# Mutating an antibody Fv against a lichenan-specific PTS IIA component

The target is the lichenan oligosaccharide-specific IIA component (Lac family) of a phosphotransferase system (PTS) from Bacillaceae.

Target sequence: MGLSRGEQMETAEQLAFQLILHSGNGRSLAMEALLLAKEKKWDEAEQKLEEANQELIEAHSIQAGLLTNEAKGEKVSISLLFIHAQDHLMNAITVKELCEEILQLWKHLGEVSSS

Starting antibody Fv: VH: EVQLVQSGAEVKKPGESLKISCKGSGYLFTLGNIGWVRQMPGKGLEWMGIIFLHDSDIRYSPSFQGQVTISADKSITTAYLQWSSLKASDTAMYYCARLKVTIKKAEIYWGQGTLVTVSS VL: DIVMTQTPLSSPVTLGQPASISCRSSQSLLHNNGYNYLSWLQQRPGQPPRLLIYKASNRFSGVPDRFSGSGAGTDFTLKISRVEAEDVGVYYCMQDLLFPSTFGGGTKVEIK

Here is the predicted structure of the unmutated complex.
């Protein structure tokens, strides 16, 4: 499910949902890359990591907008939903970065095994 | 490929509990979102809710909040839809769906459906 | 919730002739990323739904090119250029812009 900032007023609930969705997409795509790497489908794995990065860039854009408003002195209502959404984003970034390192490790091990 | 296989048809009486299942296969089940859709006899489709499988976060559509429970068991790649006390109005076809809605694409994979009949 | 309104409710069509289905949303489905978050589904008799069109105009894998989607904002159209016997069924539009995702009421396509 996607979210829009186009022609309607965005709510805190929809922004938090957007963060959760894009973070989850990023995490899922990164983990899919590892599954492809286990099958030695390196190019497909790299493509999945790039898709993961695109999703996390969108999540970062939402988060950056919230931080920019707070830096301008505008009150941003903090809720348990936003705290939960931020946890999703931080976890997804960590997973994606680890998946990148694991992919490189498996590529290296595959090169050694075929020698 | 993603495949979703649902549990078989159920014939129940009002007041009974029921838990139906949706077992995923393929490497994407635990990394995706599973939603449940109701289709009452002769009617259209309604989203009931969605579960984000990696952290078991669950969102219900407002008219279904408190009416059903969505859950999952990741160790056997299975999502569930559950009633504590069935009503005759719960008679419907229930679909599970794996949803992947990204920036550029959308994919939806559907289970075969589970017919639930609740009658005296 | 975003309300999705489909017309017509029923579309009897002669084999080989075109069919056109309208969907209107209560809010714009255009995301600031430039995509319209509108999908079209087909449900043949006795079968689960299946995806035909995503992001307003993109055919899903395996969908024949006689199906096309168009529109933007609040107004969308699914067209079948030449209706075939296997196209009988109910067609739904669905928005996936805002939670919860919502469906149109459906349009039954049948052979006359």
């Amino acid at each position: 499910m996607g979210l829009s900032r186009g022609e309607q007023m965005e709510t805190a609930e929809q922004l938090a949902f957007q963060l959760i969705l894009h973070s989850g997409n990023g995490r899922s795509l990164a983990m899919e890359a590892l599954l492809l790497a286990k099958e030695k489908k390196w190019d497909e794995a790299e493509q999945k990591l790039e898709e993961a990065n695109q999703e996390l860039i969108e999540a970062h854009s939402i988060q950056a907008g919230l931080l920019t408003n707070e830096a301008k002195g505008e009150k941003v209502s903090i809720s348990l939903l936003f705290i939960h959404a931020q946890d999703h984003l931080m976890n997804a970034i960590t997973v994606k970065e680890l998946c990148e390192e694991i992919l490189q490790l498996w590529k290296h091990l595959g090169e050694v095994s075929s020698s | 490929e993603v495949q979703l296989v649902q549990s078989g048809a159920e014939v129940k009486k009002p007041g009974e509990s029921l838990k139906i299942s949706c077992k995923g296969s393929g490497y994407l089940f635990t990394l995706g979102n599973i939603g449940w859709v109701r289709q009452m006899p002769g009617k259209g489709l309604e989203w009931m809710g969605i579960i984000f499988l990696h952290d078991s976060d669950i969102r219900y559509s407002p008219s279904f909040q408190g009416q059903v429970t969505i859950s999952a068991d990741k160790s056997i790649t299975t999502a569930y839809l559950q009633w504590s006390s069935l009503k005759a109005s719960d008679t419907a076809m229930y679909y599970c769906a794996r949803l992947k809605v990204t920036i550029k694409k959308a994919e939806i994979y559907w289970g075969q459906g589970t017919l639930v009949t609740v009658s005296s | 919730d975003i309300v999705m309104t489909q017309t017509p409710l029923s579309s009897p069509v002669t084999l080989g002739q075109p069919a056109s289905i309208s969907c209107r949303s209560s809010q714009s489905l255009l995301h600031n990323n430039g995509y319209n978050y509108l999908s079209w589904l087909q449900q043949r008799p006795g079968q689960p739904p299946r995806l035909l069109i995503y992001k307003a105009s993109n055919r899903f894998s395996g969908v024949p090119d006689r199906f096309s989607g168009s529109g933007a904002g609040t107004d969308f159209t699914l067209k079948i250029s030449r209706v075939e016997a296997e196209d009988v069924g109910v067609y739904y539009c669905m928005q996936d812009l805002l939670f919860p995702s919502t469906f149109g009421g459906g349009t039954k396509v049948e052979i006359k």

The site lies mainly on the target's helices. The heavy chain's CDR-H2 loop meets hydrophobic F17 and I20 and nearby H84 and H88, while CDR-H3 reaches a more polar surface around N25, E32 and E55. The light chain touches Q14, F17 and the target's N-terminus.

Antibody residues carry H: or L: for the heavy or light chain, target residues have no prefix, and numbering is sequential along each chain. Each mutant is made from and compared with the template, the best design so far. All structures, and all verdicts on whether binding rises, falls or holds, are computed rather than measured.

## L:L97T

In CDR-L3, L:L97 only grazes G2, L3 and Q8. With threonine here, the mutant is expected to be a weaker binder. It cannot be placed reliably on the target, so contacts offer no explanation.

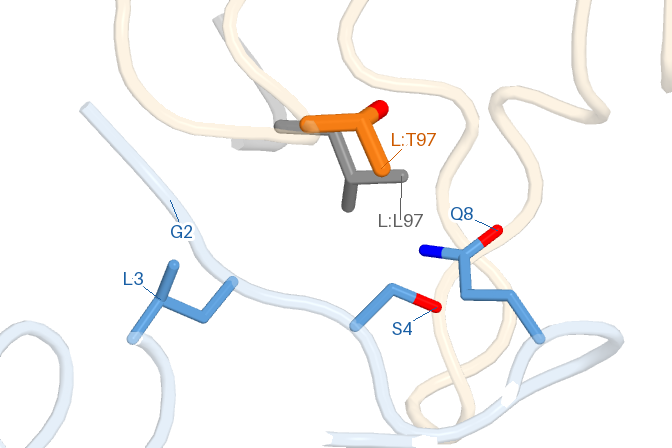
L:L97T overlaid on the template's pose, with the old side chain gray, the new one orange, and target residues G2, L3, S4 and Q8 blue. In every panel, a dashed line is a polar contact in that particular model; the description keeps to bonds found in a majority of the models.

## L:Y37F

L:Y37 in CDR-L1 rests against G2, and phenylalanine removes just its hydroxyl. A weaker binder is expected. No dependable pose emerges, leaving the hydroxyl's role unclear.

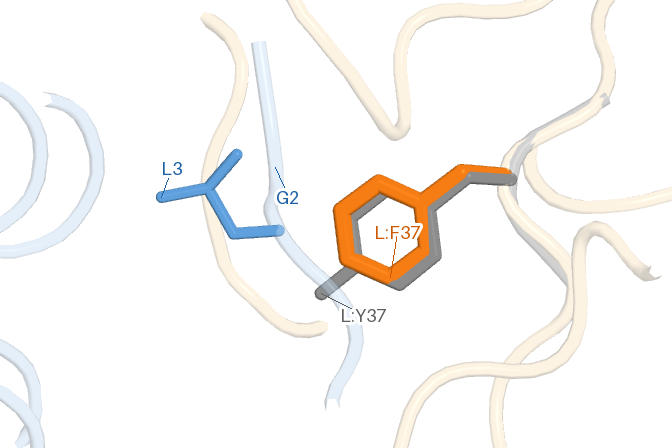
L:Y37F overlaid on the template's pose, near G2 and L3.

## H:K100R

H:K100 in CDR-H3 lies against L29 and forms a salt bridge with E32, close to the like charge of K48. The arginine mutant is expected to be a much stronger binder and becomes the template.

Arginine keeps these neighbors and adds a hydrogen bond to S28. Its broad guanidinium group offers several hydrogen-bond donors, which probably lets it engage S28 and E32 while staying against L29.

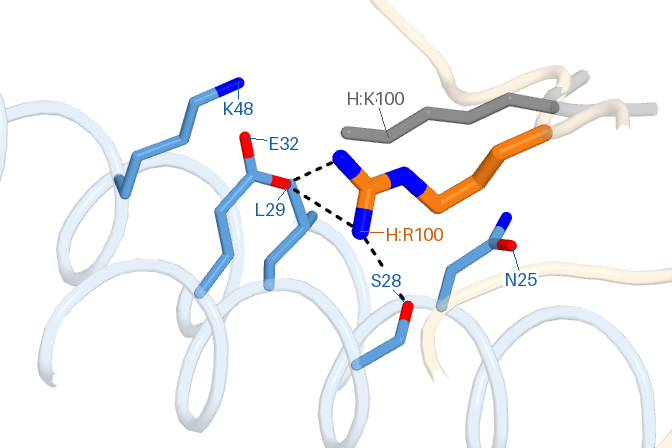
H:K100R with N25, S28, L29, E32 and K48.

## H:N33R

H:N33 in CDR-H1 has no stable contact with the target. Arginine here is expected to give a far weaker binder.

The new side chain merely brushes L21, and the antibody shifts. H:I50 gains contact with F17 and H:I103 trades H22 for Q54, but H:R100 leaves L29. A long, charged residue may be hard to accommodate beside hydrophobic L21.

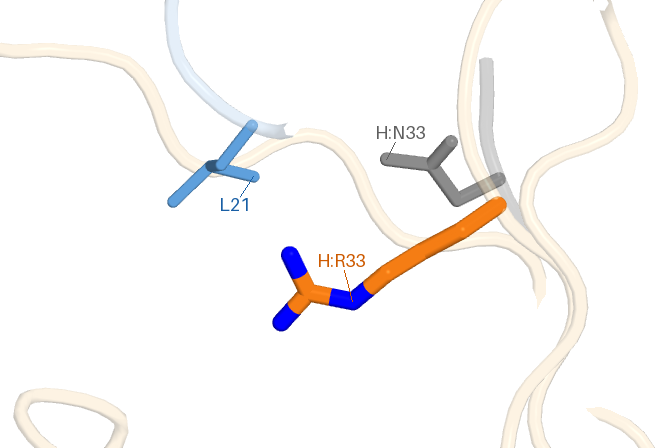
H:N33R beside L21.

## L:S101Y

L:S101 in CDR-L3 hydrogen-bonds to the backbone of G2. Tyrosine is expected to make the antibody a stronger binder, and it joins H:K100R in the template.

The ring lightly touches F17 and L21, while the G2 bond and H:L31's contact with M31 disappear. Covering the edge of the hydrophobic patch may outweigh those losses, though such light contact is thin evidence.

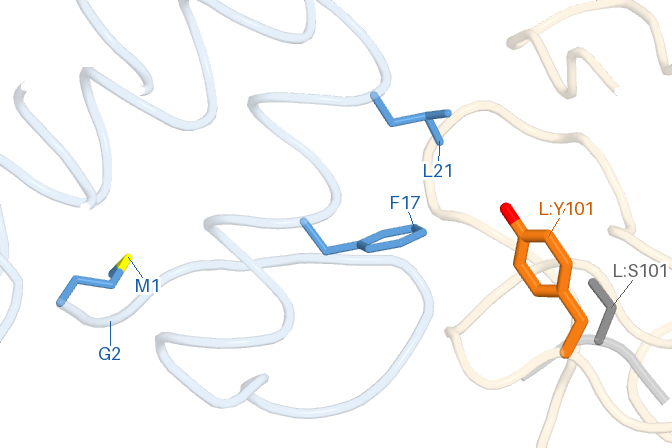
L:S101Y with M1, G2, F17 and L21.

## H:I103G/L:H31S

H:I103 in CDR-H3 sits against Q54, E55 and E58, and its backbone hydrogen-bonds to E55. L:H31 in CDR-L1 just reaches E58. The double mutant is expected to be a much weaker binder.

Glycine retains only faint contacts and loses the hydrogen bond, while serine touches nothing consistently. The pose changes, and H:D55 comes away from H88. Removing isoleucine's bulk and loosening the loop is a plausible cause, but the two mutations are not tested separately.

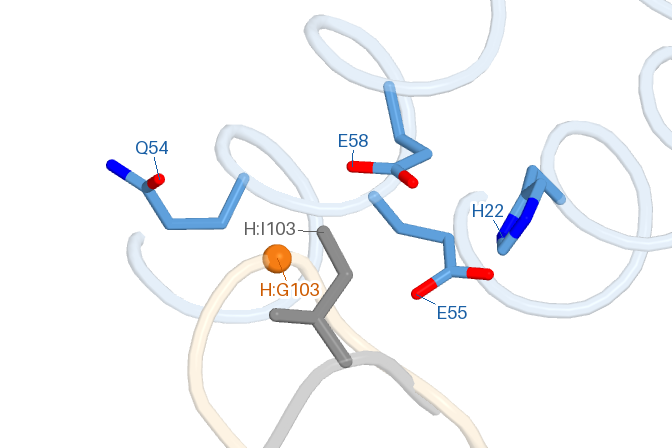
H:I103G with H22, Q54, E55 and E58.

## H:K104N/L:F99Y

H:K104 in CDR-H3 skims Q54. L:F99 in CDR-L3 leans on F17 and hydrogen-bonds through its backbone to Q14. Together, the mutations are expected to yield a far weaker binder.

The mutant has no trustworthy pose. An added hydroxyl might be unwelcome near F17, but losing the lysine could also matter.

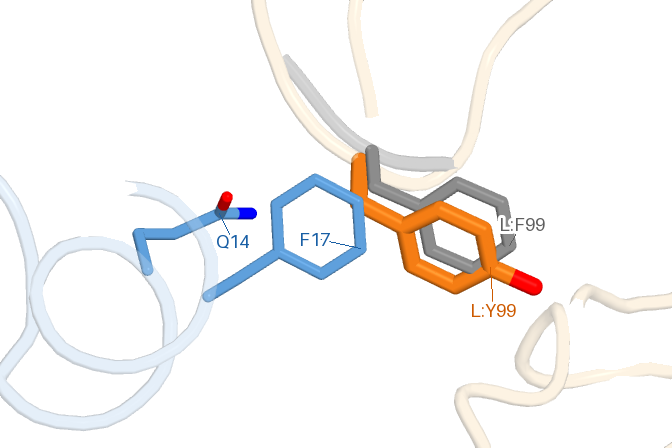
L:F99Y overlaid on the template's pose, with Q14 and F17.

## H:V101T/L:H31M

The backbone of H:V101 in CDR-H3 hydrogen-bonds to N25, and L:H31 has its marginal contact with E58. This mutant is expected to be about as strong a binder as the template, which stays unchanged.

Threonine preserves the N25 bond, as suits a main-chain interaction, and methionine settles against Q18 and I62. In the shifted pose, H:L28 meets E32 and H:K105 meets E51, but H:F52 leaves F17 and I20. The gains and losses may cancel.

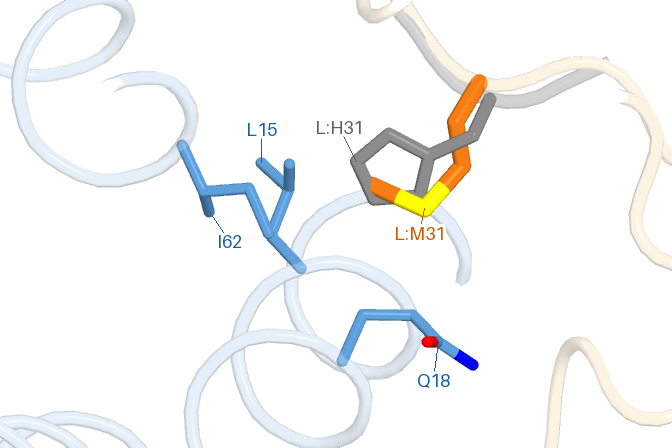
L:H31M near L15, Q18 and I62, with the template overlaid on the mutant's pose.

## H:R100K/L:L30V

H:R100 engages S28, L29 and E32, whereas L:L30 in CDR-L1 has no lasting target contact. The expectation for this pair is a much weaker binder.

Lysine bonds to S28 and E32 but loses L29, and H:L31 moves from S28 and E32 to M31. Valine stays out of the interface. Given the earlier single mutation at H:100, the return to lysine is the likely cause: positive charge alone seems insufficient.

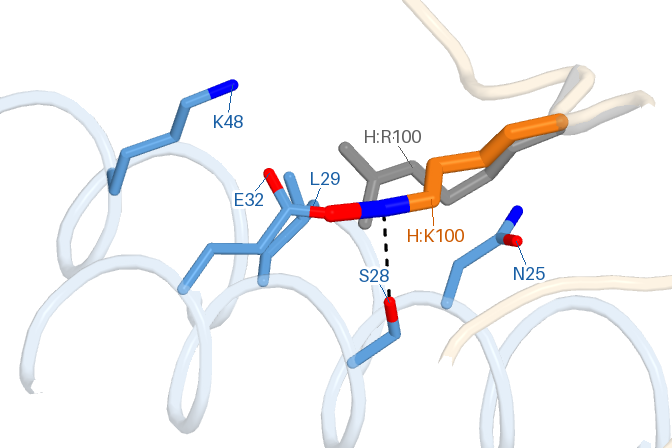
H:R100K with N25, S28, L29, E32 and K48.

## H:L28Y

H:L28 in CDR-H1 makes glancing contact with L35. With tyrosine, the antibody is expected to be neither a stronger nor a weaker binder, and the template keeps leucine. The ring finds no steady partner, suggesting that this position contributes little in this template.

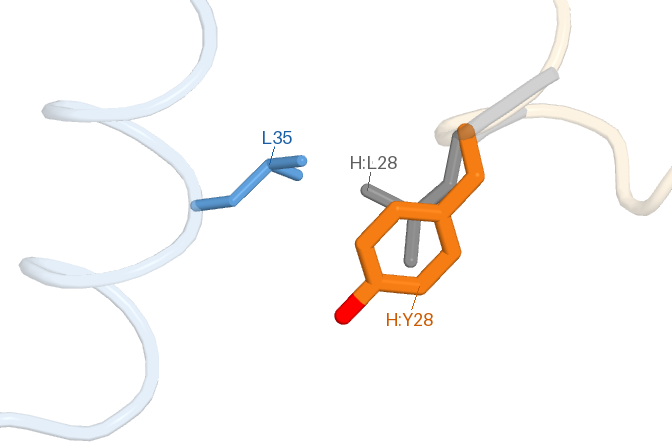
H:L28Y beside L35.

## H:L31I/L:F99V

H:L31 in CDR-H1 presses against S28 and E32, while L:F99 contacts Q14 and F17. The mutant is expected to be a far weaker binder.

Isoleucine contacts M31 instead, and valine scarcely reaches F17 and lacks the Q14 bond. The antibody moves, also losing packing at I20, E55 and H88. Both replacements remain hydrophobic but branch near the backbone, so shape or reach is probably at fault at one or both positions.

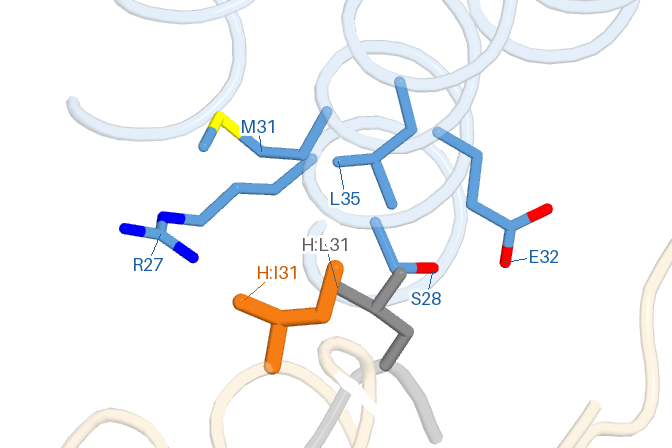
H:L31I with R27, S28, M31, E32 and L35.

## H:R100H

Histidine replaces the arginine that spans S28, L29 and E32. A much weaker binder is expected. There is no reliable pose to inspect, but histidine is shorter and mostly neutral, and presumably cannot reproduce that network.

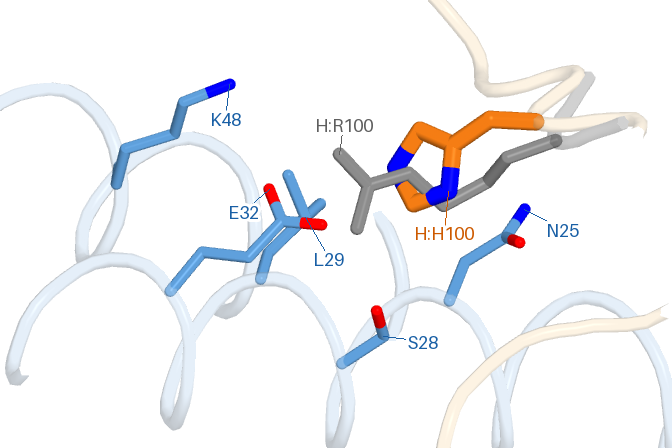
H:R100H with N25, S28, L29, E32 and K48.

## H:F52A/L:L98R

H:F52 in CDR-H2 covers F17, I20 and L21, and L:L98 in CDR-L3 touches E7. This combination is expected to be a weaker binder.

Alanine loses the hydrophobic patch. Arginine forms a salt bridge with E10, and H:D57 gains hydrogen bonds to H84 and H88. These polar gains apparently fail to repay the loss of the aromatic ring, although neither mutation is isolated.

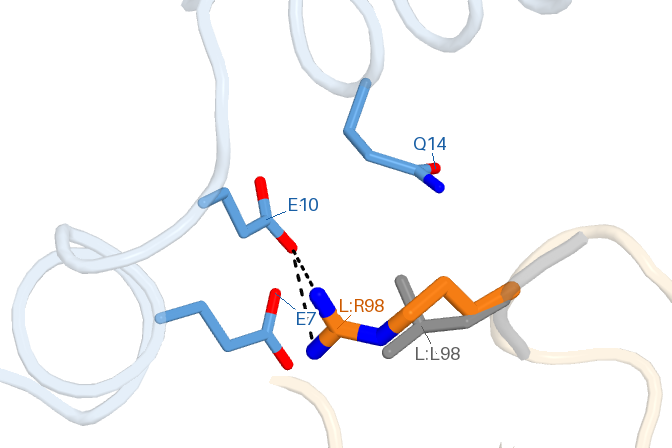
L:L98R with E7, E10 and Q14.

## H:R100Q/L:N32L

H:R100 holds S28, L29 and E32, while L:N32 in CDR-L1 brushes S4 and R5. Replacing both is expected to produce a weaker binder.

Glutamine only skims N25, S28 and L29, and leucine has no stable partner. The E32 salt bridge is gone, as is the one between H:K105 and E51, which may account for the decline.

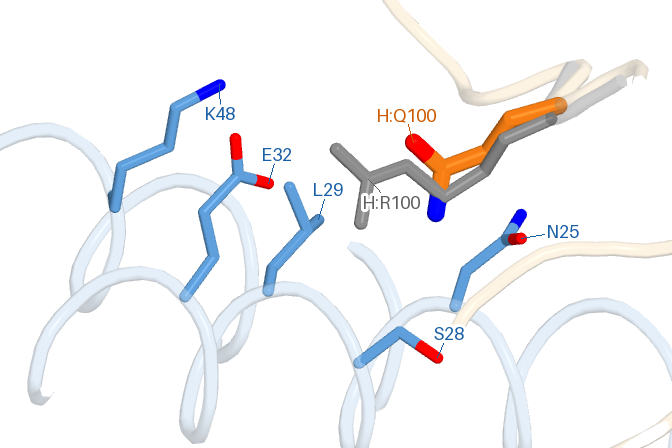
H:R100Q with N25, S28, L29, E32 and K48.

## H:D55E/H:D57F

In CDR-H2, H:D55 hydrogen-bonds to H84 and lies against both H84 and H88. H:D57 hardly reaches I20 and H84. The mutant is expected to be a stronger binder, and both mutations enter the template.

Glutamate contacts I20 and H88, with a backbone hydrogen bond to H84. Phenylalanine nestles among A16, F17, I20 and L81. The pose adjusts, bringing H:L28 and H:L31 onto M31 and H:R59 onto E13. An aromatic ring likely suits the nonpolar patch better than a carboxylate, which is costly to strip of water, but the credit belongs to the pair.

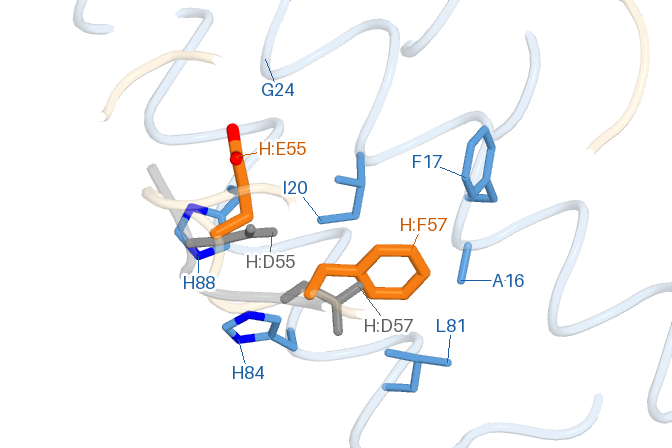
H:D55E/H:D57F with A16, F17, I20, G24, L81, H84 and H88.

## H:R100L/H:T102Q

H:R100 now touches N25 as well as S28, L29 and E32. Nearby in CDR-H3, H:T102 rests on N25 and E55. With leucine and glutamine, the antibody is expected to be a weaker binder.

Leucine makes no persistent contact, glutamine lies against L29 and E55, and H:H54 loses its hydrogen bond to R27. Losing arginine's network probably contributes. The contacts do not explain why the mutants with leucine or glutamine at H:100 suffer less than those with lysine.

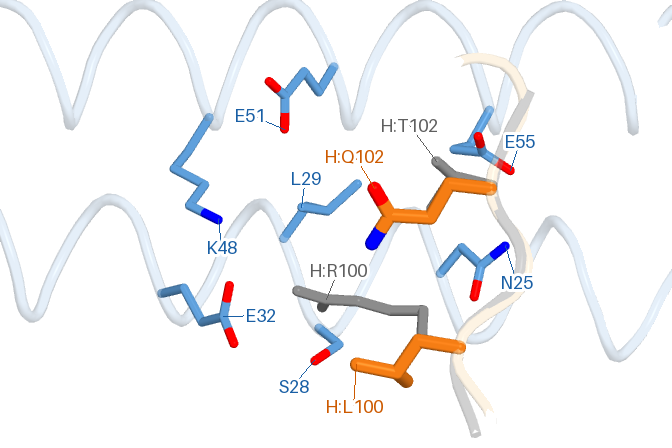
H:R100L/H:T102Q with N25, S28, L29, E32, K48, E51 and E55.

## The resulting design

The best design overall carries H:D55E/H:D57F/H:K100R/L:S101Y. It is expected to be a much stronger binder than the starting antibody, and its interface is predicted with confidence.

Final sequence: VH: EVQLVQSGAEVKKPGESLKISCKGSGYLFTLGNIGWVRQMPGKGLEWMGIIFLHESFIRYSPSFQGQVTISADKSITTAYLQWSSLKASDTAMYYCARLRVTIKKAEIYWGQGTLVTVSS VL: DIVMTQTPLSSPVTLGQPASISCRSSQSLLHNNGYNYLSWLQQRPGQPPRLLIYKASNRFSGVPDRFSGSGAGTDFTLKISRVEAEDVGVYYCMQDLLFPYTFGGGTKVEIK

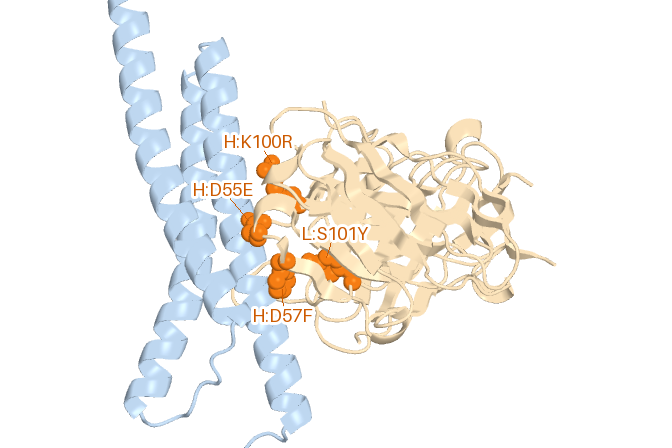
The whole final complex, with the target pale blue, the antibody pale orange and the side chains that differ from the start as orange spheres.

## What this target wants from a binder

On the polar surface, the predictions favor arginine at H:100, the only residue tried there that is modelled to engage S28, L29 and E32 together. Beside it, the backbones of H:V101 and H:I103 bond to N25 and E55, and H:K105 pairs with E51. Threonine appears acceptable at H:101, while H:103 seems to need a substantial side chain.

Around F17, I20 and L21, the predictions favor aromatic coverage from H:F52, H:F57, L:F99 and L:Y101. H:E55 borders this patch at H84 and H88, and H:L31 lies along R27, S28 and M31. Of these residues, only L:Y101 is tested alone.

The predictions disfavor replacing H:R100, placing arginine at H:33, and the paired mutations that shrink H:F52, H:I103 or L:F99. Even small changes near the target's N-terminus call for caution, since L:L97T and L:Y37F are each expected to weaken binding.